# Changing a minibinder step by step against 7,8-dihydroneopterin aldolase

The target is 7,8-dihydroneopterin aldolase from Gammaproteobacteria, or possibly one domain of it: MEKISLPKPDIVFIKNLQLDVIIGIYPHERTNSQPITLNLEMEWNNRPAANSDDITLTLDYEKVSNYIKDFAKNSSFQLVETFTELLAKKLIEEFNIPALTIELNKLQAIEQTDAVGVRIYRERDHYLTETLSE

The starting design is a helical minibinder of 74 residues: SELAGLSKEEQLRFLRRYTREALAEFSNRRVRRYVWSEYFAAEAEAKVASSEREAARIIERFVRLVERLFAAYQ

The two are predicted to dock like this:
Amino acid sequence: MEKISLPKPDIVFIKNLQLDVIIGIYPHERTNSQPITLNLEMEWNNRPAANSDDITLTLDYEKVSNYIKDFAKNSSFQLVETFTELLAKKLIEEFNIPALTIELNKLQAIEQTDAVGVRIYRERDHYLTETLSE
Amino acid sequence: SELAGLSKEEQLRFLRRYTREALAEFSNRRVRRYVWSEYFAAEAEAKVASSEREAARIIERFVRLVERLFAAYQ
């Protein structure tokens, strides 16, 4: 019987996407945006696009970036955990991503640091309780 | 092939149903992520394929991959 091994996934990434968002629990955070950066690594099989030079087969990091900007503009969560969890779910569902990592960096929260934040890893299976819709 | 005789919409319905059923049989999370990755690639390629014959070939390649995964990881 021929053995097949699982290939290491290709990654599409977005590095240091700079955003101004309402996030945090302190009174000044509830009414004033603050700068954050996001780092994303998204699993995607790049071979179909590479074999055809067809942009429609890519995970389009420009469309992903624009989606993130709109999500952030319309958000006012208290917790970075909520922000990253909901963003992960929406990106996985909207862009058919098998798995991703999101790192959120708050740039001004703690003096004498470059950033503080969270890094999460999520798979499509974390959000699906049923099979594909018909 | 039998898929080649179906409309594009019927081919995509088959692909979704087949994948749903296949994923129910795999518990290994790395295998499941690989199946998801290959499914989305096949779906995208089939949607832009120039003919039902070409879409069928794309889908059949995916089915054969899943069958090999069943043999290796079930």

Every structure and binding outcome described here is computed, and none has been measured.

The site combines a strand surface carrying the target's Glu43, Tyr121 and Glu123 with nearby loops and short helices. Binder helix 2 covers most of it, reaching target residues Asn45, Pro48, Leu57, Arg124 and Asp125 as well. Helix 1 meets Leu132 in the target's C-terminal tail, while helix 3 lies against its N-terminal Met1, Ile4 and Leu6.

Each step mutates the best binder so far, called the reference, and is compared with it.

## 1. A41D and R68L

Together, A41D and R68L rank far worse than the starting design. Binder Ala41, on helix 2, grazes the target's Asn45 and Pro48, and binder Arg68, on helix 3, rests against target Ile4. The variant has no reliable predicted placement. An aspartate may be costly to shield from water near the proline, but either mutation could be responsible. Both are dropped.

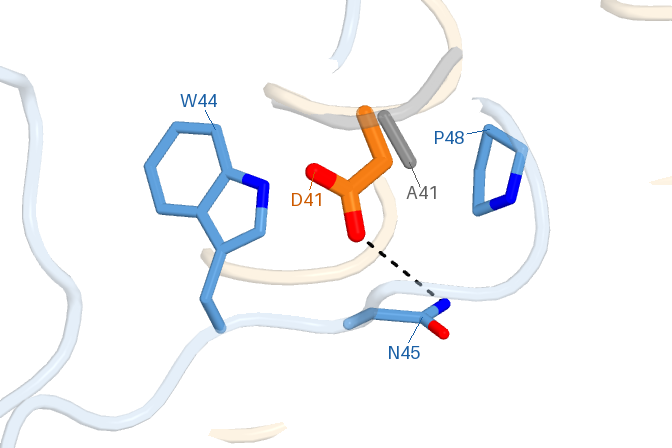
A41D beside target Trp44, Asn45 and Pro48, with the old side chain gray, the new one orange and target residues blue. Only one of the repeated predictions is pictured each time, with dashes for its possible hydrogen bonds; the text goes by what most predictions agree on, which may be fewer bonds.

## 2. R33H and Y73M

With R33H and Y73M, computed binding goes down sharply. In the reference, Arg33 on helix 2 forms salt bridges with target Glu43 and Glu123 and a hydrogen bond to Tyr121. Binder Tyr73, on helix 3, lies against target Ile4 and Leu6 and hydrogen-bonds to the Ile4 backbone. Histidine is shorter than arginine and mostly neutral, and methionine lacks tyrosine's ring and hydroxyl. The new complex is too uncertain to show which difference matters, and the reference stands.

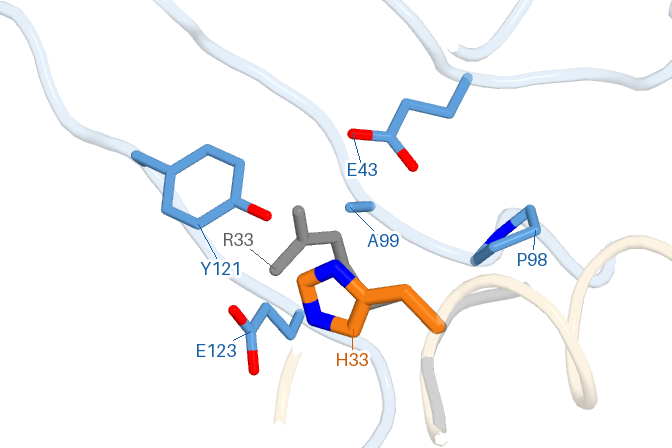
R33H among target Glu43, Pro98, Ala99, Tyr121 and Glu123.

## 3. F40Q

F40Q alone ranks worse and is set aside. Binder Phe40, midway along helix 2, presses against the target's Asn96 and Arg124, whereas the glutamine variant cannot be placed with confidence. A flat aromatic face probably fits these side chains better than a flexible, polar amide does.

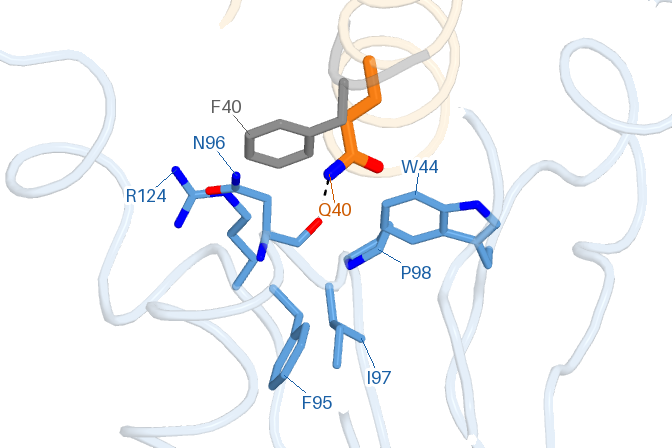
F40Q with target Trp44, Asn96, Pro98 and Arg124 nearby.

## 4. R33I and A72S

Computed binding goes up with R33I and A72S. Binder Ile33 gives up the arginine's polar bonds and settles against target Pro98, Ala99 and Glu123, a patch whose nonpolar parts suit a branched hydrocarbon. Meanwhile, binder Arg30 takes over the salt bridge to target Glu43 and the hydrogen bond to Tyr121.

On helix 3, Ala72 only brushes target Ile4, but Ser72 hydrogen-bonds to that residue's backbone and touches target Lys3. Either mutation could supply the gain, and both enter the new reference.

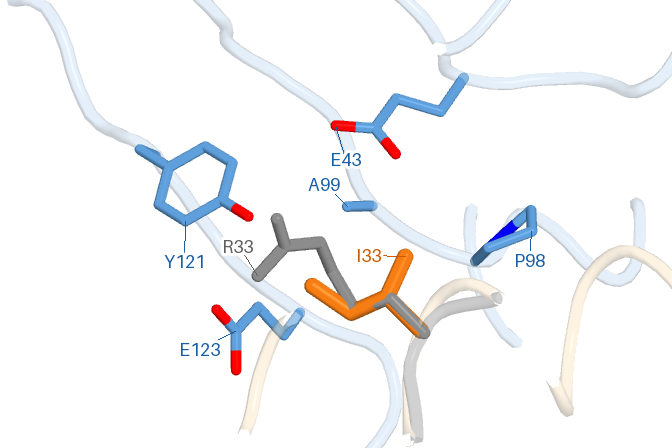
R33I facing target Glu43, Pro98, Ala99, Tyr121 and Glu123.

## 5. R30K and A41L

The R30K and A41L variant ranks far worse and is discarded. Binder Arg30, early in helix 2, now holds target Glu43 and Tyr121, while binder Ala41 sits against target Pro48. No trustworthy arrangement emerges after mutation. Lysine keeps the charge but may not reach both partners as arginine's forked tip does, and leucine may crowd a space that fits alanine.

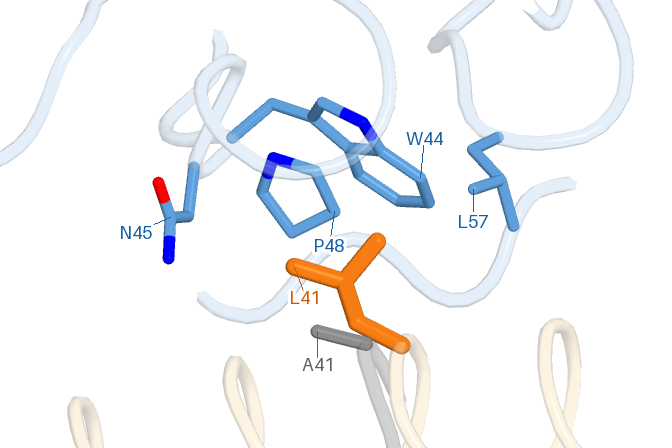
A41L near target Trp44, Asn45, Pro48 and Leu57.

## 6. V31Q and E38R

Combining V31Q with E38R sends computed binding far down. On the reference's helix 2, Val31 makes a hydrophobic contact with target Leu6, and Glu38 has a hydrogen bond to target Asn45 and a salt bridge with Arg47. The variant's contacts are uncertain, but it would put a polar group beside the leucine and a positive charge beside the arginine. Both are plausible penalties, and neither mutation is kept.

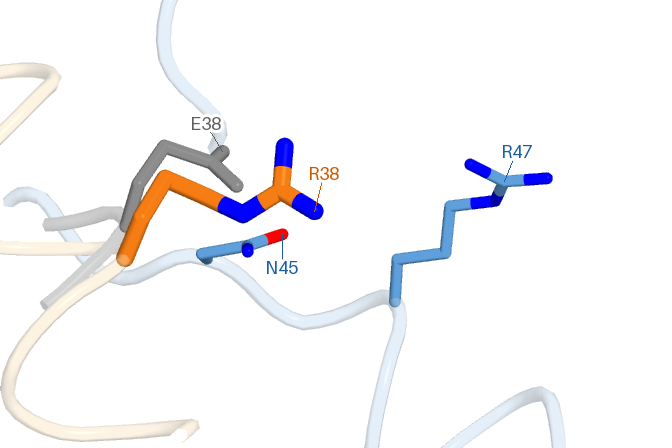
E38R opposite target Asn45 and Arg47.

## 7. F40E and S72Q

F40E paired with S72Q ranks much worse, leaving the reference unchanged. The mutations remove the binder's ring from target Asn96 and Arg124, and its serine from target Lys3 and the Ile4 backbone, with no dependable complex resulting. Glutamate might seem a natural partner for target Arg124, yet this result and step 3 are consistent with a preference for the ring. Glutamine could also be too long for the backbone bond.

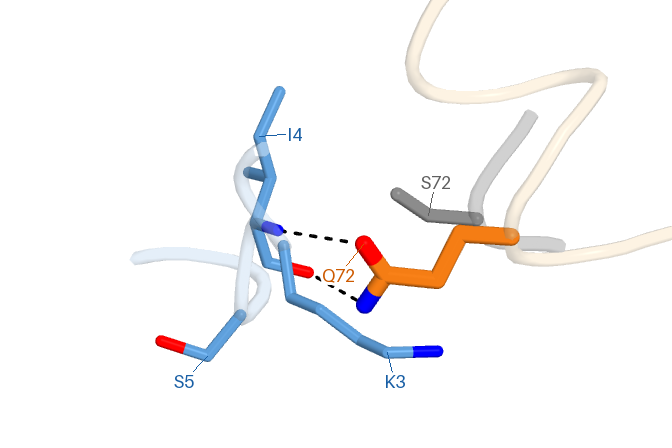
S72Q alongside target Lys3, Ile4 and Ser5.

## 8. E38N and E45L

Computed binding goes down steeply for E38N with E45L, so the pair is dropped. Binder Asn38 loses the glutamate's bonds to target Asn45 and Arg47 and merely skims Asn45. Farther along helix 2, Leu45 touches target Pro48 as Glu45 does in the reference. Binder Ile33 also loses contact with target Ala99. The missing polar bonds are a likely cost, although position 45 may contribute too.

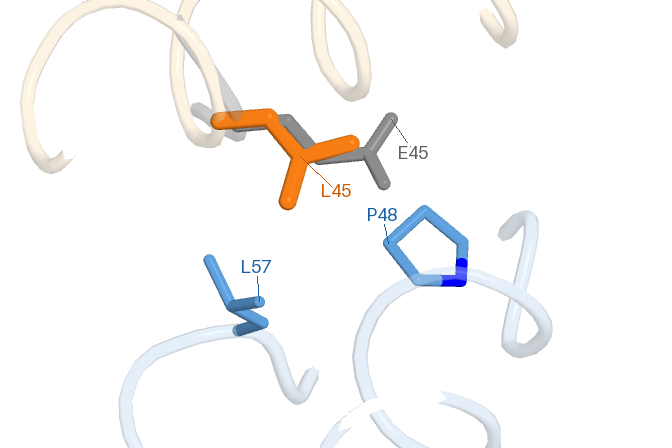
E45L next to target Pro48 and Leu57.

## 9. W36L and E45L

W36L and E45L together rank far worse and are not retained. Binder Trp36, on helix 2, spans target Arg124 and Leu132 and hydrogen-bonds to Asp125, while binder Glu45 meets target Pro48. The prediction finds no convincing fit for the variant. Leucine has neither tryptophan's breadth nor its ring NH, but because E45L is present again, the loss cannot be assigned to position 36 alone.

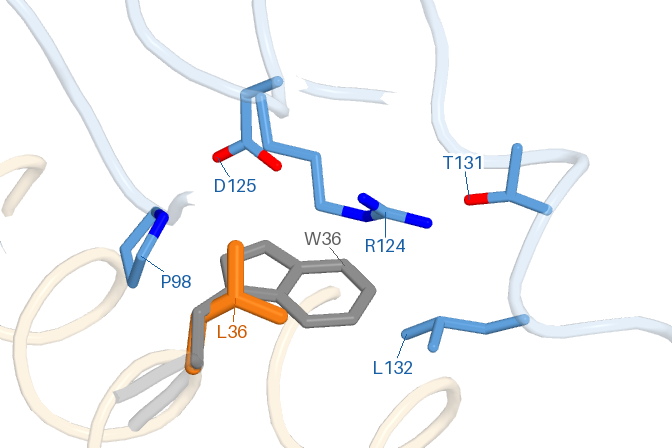
W36L amid target Pro98, Arg124, Asp125, Thr131 and Leu132.

## 10. E45I

On its own, E45I takes computed binding a long way down, and the reference keeps Glu45. That glutamate simply leans on target Pro48, with no salt bridge to the target, yet the isoleucine variant has no reliable placement. The contacts do not explain so large an effect. Losing the charge or adding a beta-branched residue to helix 2 may play a part.

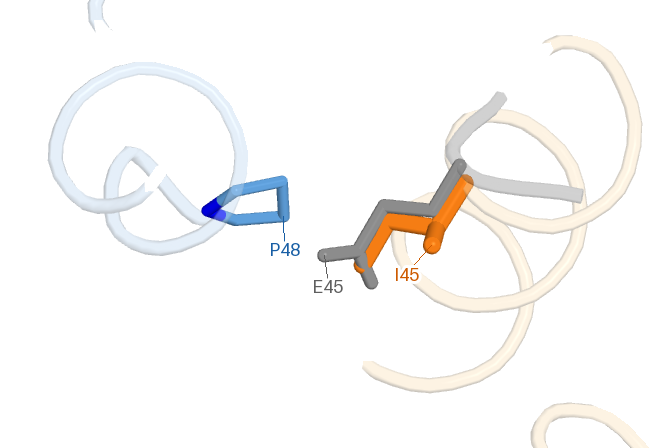
E45I beside target Pro48.

## 11. T19A

T19A ranks about level with the reference and is not adopted. Thr19, on binder helix 1, rests on target Leu132, which the smaller alanine hardly reaches. Elsewhere, binder Trp36 gains contact with target Leu128. The threonine may contribute little, or the new contact may offset its loss.

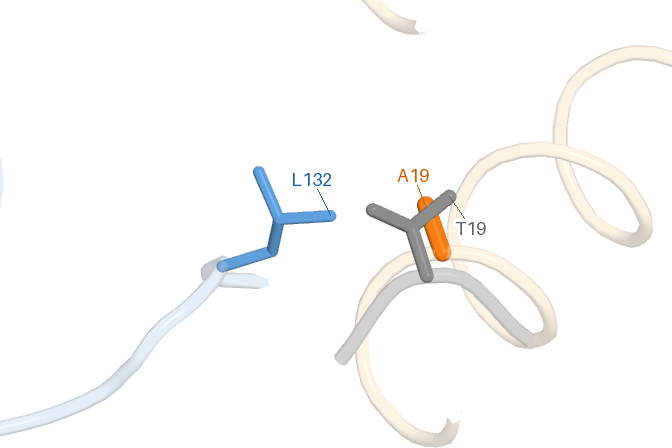
T19A next to target Leu132.

## 12. I33M and E38D

The design carrying I33M and E38D ranks far worse. Binder Met33 keeps contact with target Pro98 but trades Ala99 and Glu123 for Pro9, and its backbone hydrogen-bonds to target Arg124. Binder Asp38 holds neither target Asn45 nor Arg47, suggesting that glutamate's length matters as well as its charge.

Binder Arg29 also replaces Arg30 at target Glu43 and Tyr121, and binder Glu45 leaves target Pro48. This pattern suggests that helix 2 has shifted. Neither mutation goes forward.

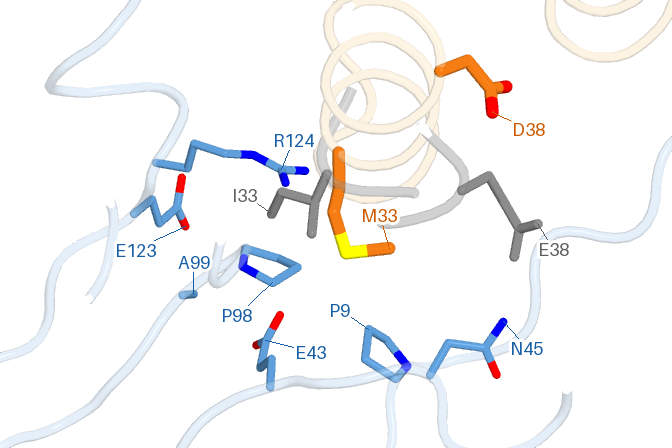
I33M and E38D with target Pro9, Asn45, Pro98, Ala99, Glu123 and Arg124.

## 13. A44G and R61A

A44G with R61A ranks better, and the variant becomes the reference. Binder position 44, on helix 2, only grazes target Leu57 as either alanine or glycine. Position 61, on helix 3, has no lasting contact with the target before or after. Binder Arg29 comes to rest against target Glu123, but the contacts offer no clear explanation for the gain.

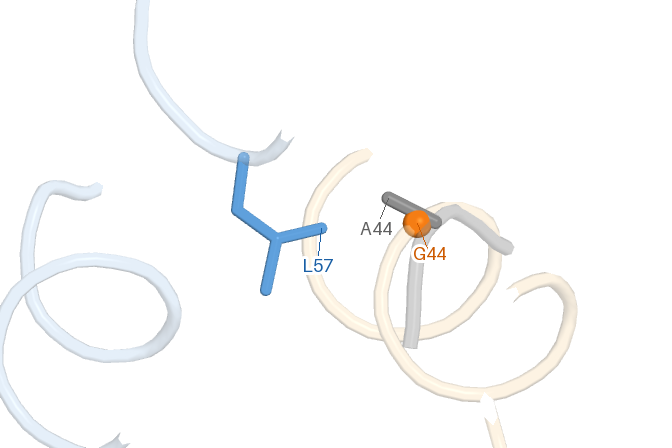
A44G near target Leu57.

## 14. T19Q and V48R

Introducing T19Q and V48R drives computed binding far down. Late in helix 2, Arg48 preserves the valine's contact with target Leu57 and adds a salt bridge to Asp54. Binder Trp36 and Phe40 also gain contacts, with target Pro98 and Trp44 respectively.

However, binder residues 19, 20 and 36 all lose hold of target Leu132, and Trp36 loses its hydrogen bond to target Asp125. The losses around the target's tail appear to outweigh the additions, and both mutations are dropped.

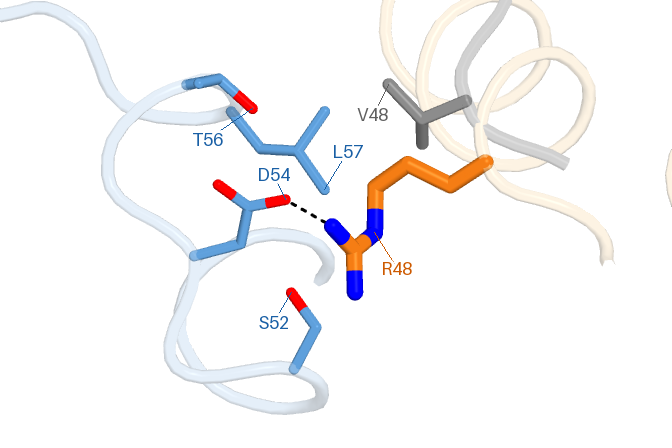
V48R among target Ser52, Asp54, Thr56 and Leu57.

## 15. E45I

Applied to the current reference, E45I again ranks far worse. Binder Glu45 still touches target Pro48, and the isoleucine variant once more lacks a credible bound position. Seeing this in two backgrounds strengthens the case for keeping glutamate, although the reason remains unclear.

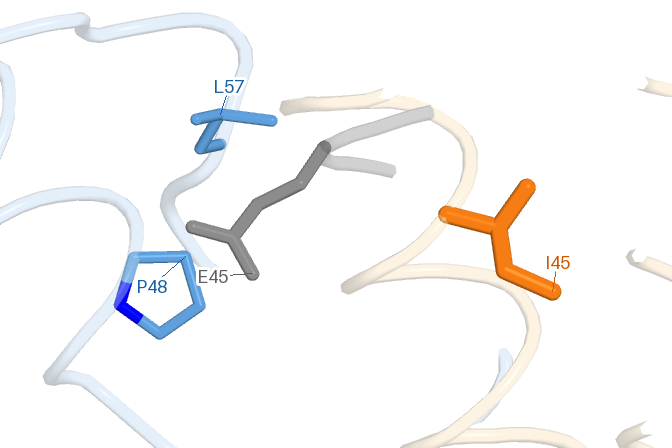
E45I laid onto the earlier design's pose, beside target Pro48 and Leu57.

## 16. R29S

With R29S, computed binding goes up, and the mutation is kept. Binder Arg29, near the start of helix 2, lies against target Glu123 and forms a salt bridge with it, whereas serine scarcely reaches it. Lost contacts do not explain a gain. One possibility, suggested by step 12, is that binder Arg29 competes with Arg30 for the same acidic patch, and serine removes that competition.

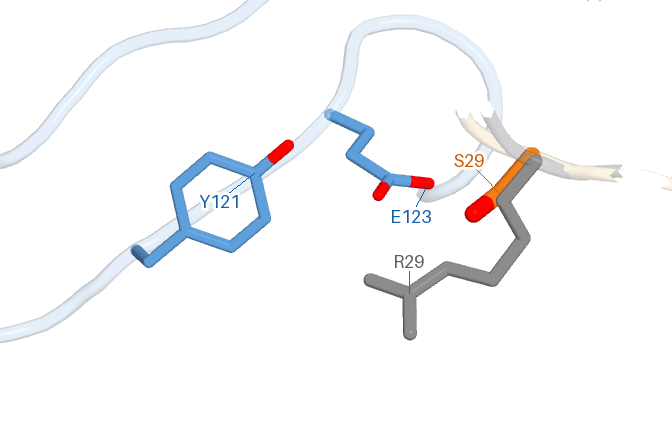
R29S beside target Tyr121 and Glu123.

## The resulting design

The best design carries R29S, R33I, A44G, R61A and A72S. It ranks far better than the start, and its interface is predicted with confidence.

Its sequence is: SELAGLSKEEQLRFLRRYTREALAEFSNSRVRIYVWSEYFAAEGEAKVASSEREAARIIEAFVRLVERLFASYQ

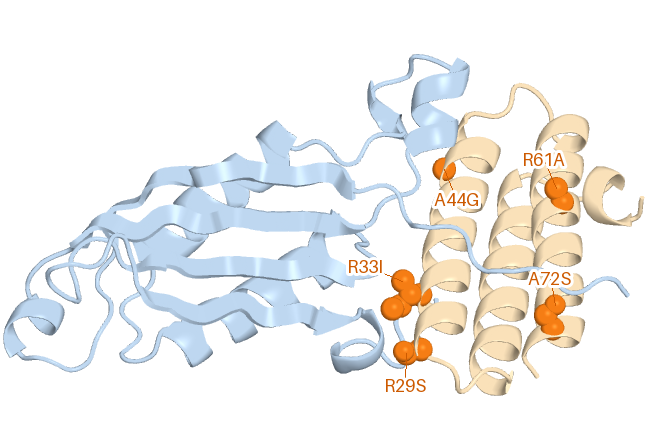
The whole final complex, with the target pale blue, the binder pale orange and side chains that differ from the start as orange spheres.

## What this target wants from a binder

The predictions favor an interface carried by helix 2, with a nonpolar and aromatic centre. Binder Ile33 covers target Pro98 and Ala99, binder Trp36 joins target Pro98, Arg124, Asp125 and Leu132, and binder Phe40 meets target Trp44, Asn96 and Arg124. Around this centre they favor long, complementary charges: Arg30 for target Glu43 and Tyr121, and Glu38 for target Asn45 and Arg47. Binder Arg32 pairs with target Asp125, though it is never varied. Beside target Pro48, the favored designs keep a small Ala41 and an acidic Glu45.

The flanking helices hold the target's ends. Binder Arg16, Thr19 and Arg20 gather around target Leu132. Binder Ser72 and Tyr73, both hydroxyl-bearing, hydrogen-bond to the target's Ile4 backbone, while Val31 and Tyr34 from helix 2 offer nonpolar surface to target Leu6.

The clearest things to avoid are isoleucine at binder position 45 and glutamine at 40, each of which lowers computed binding alone. Paired mutations also caution, less directly, against shortening or reversing Glu38, enlarging Ala41, or replacing Arg30, Trp36 or Tyr73. An extra salt bridge is no guarantee of better predicted binding: the favored designs give some up while keeping both ends of the target engaged.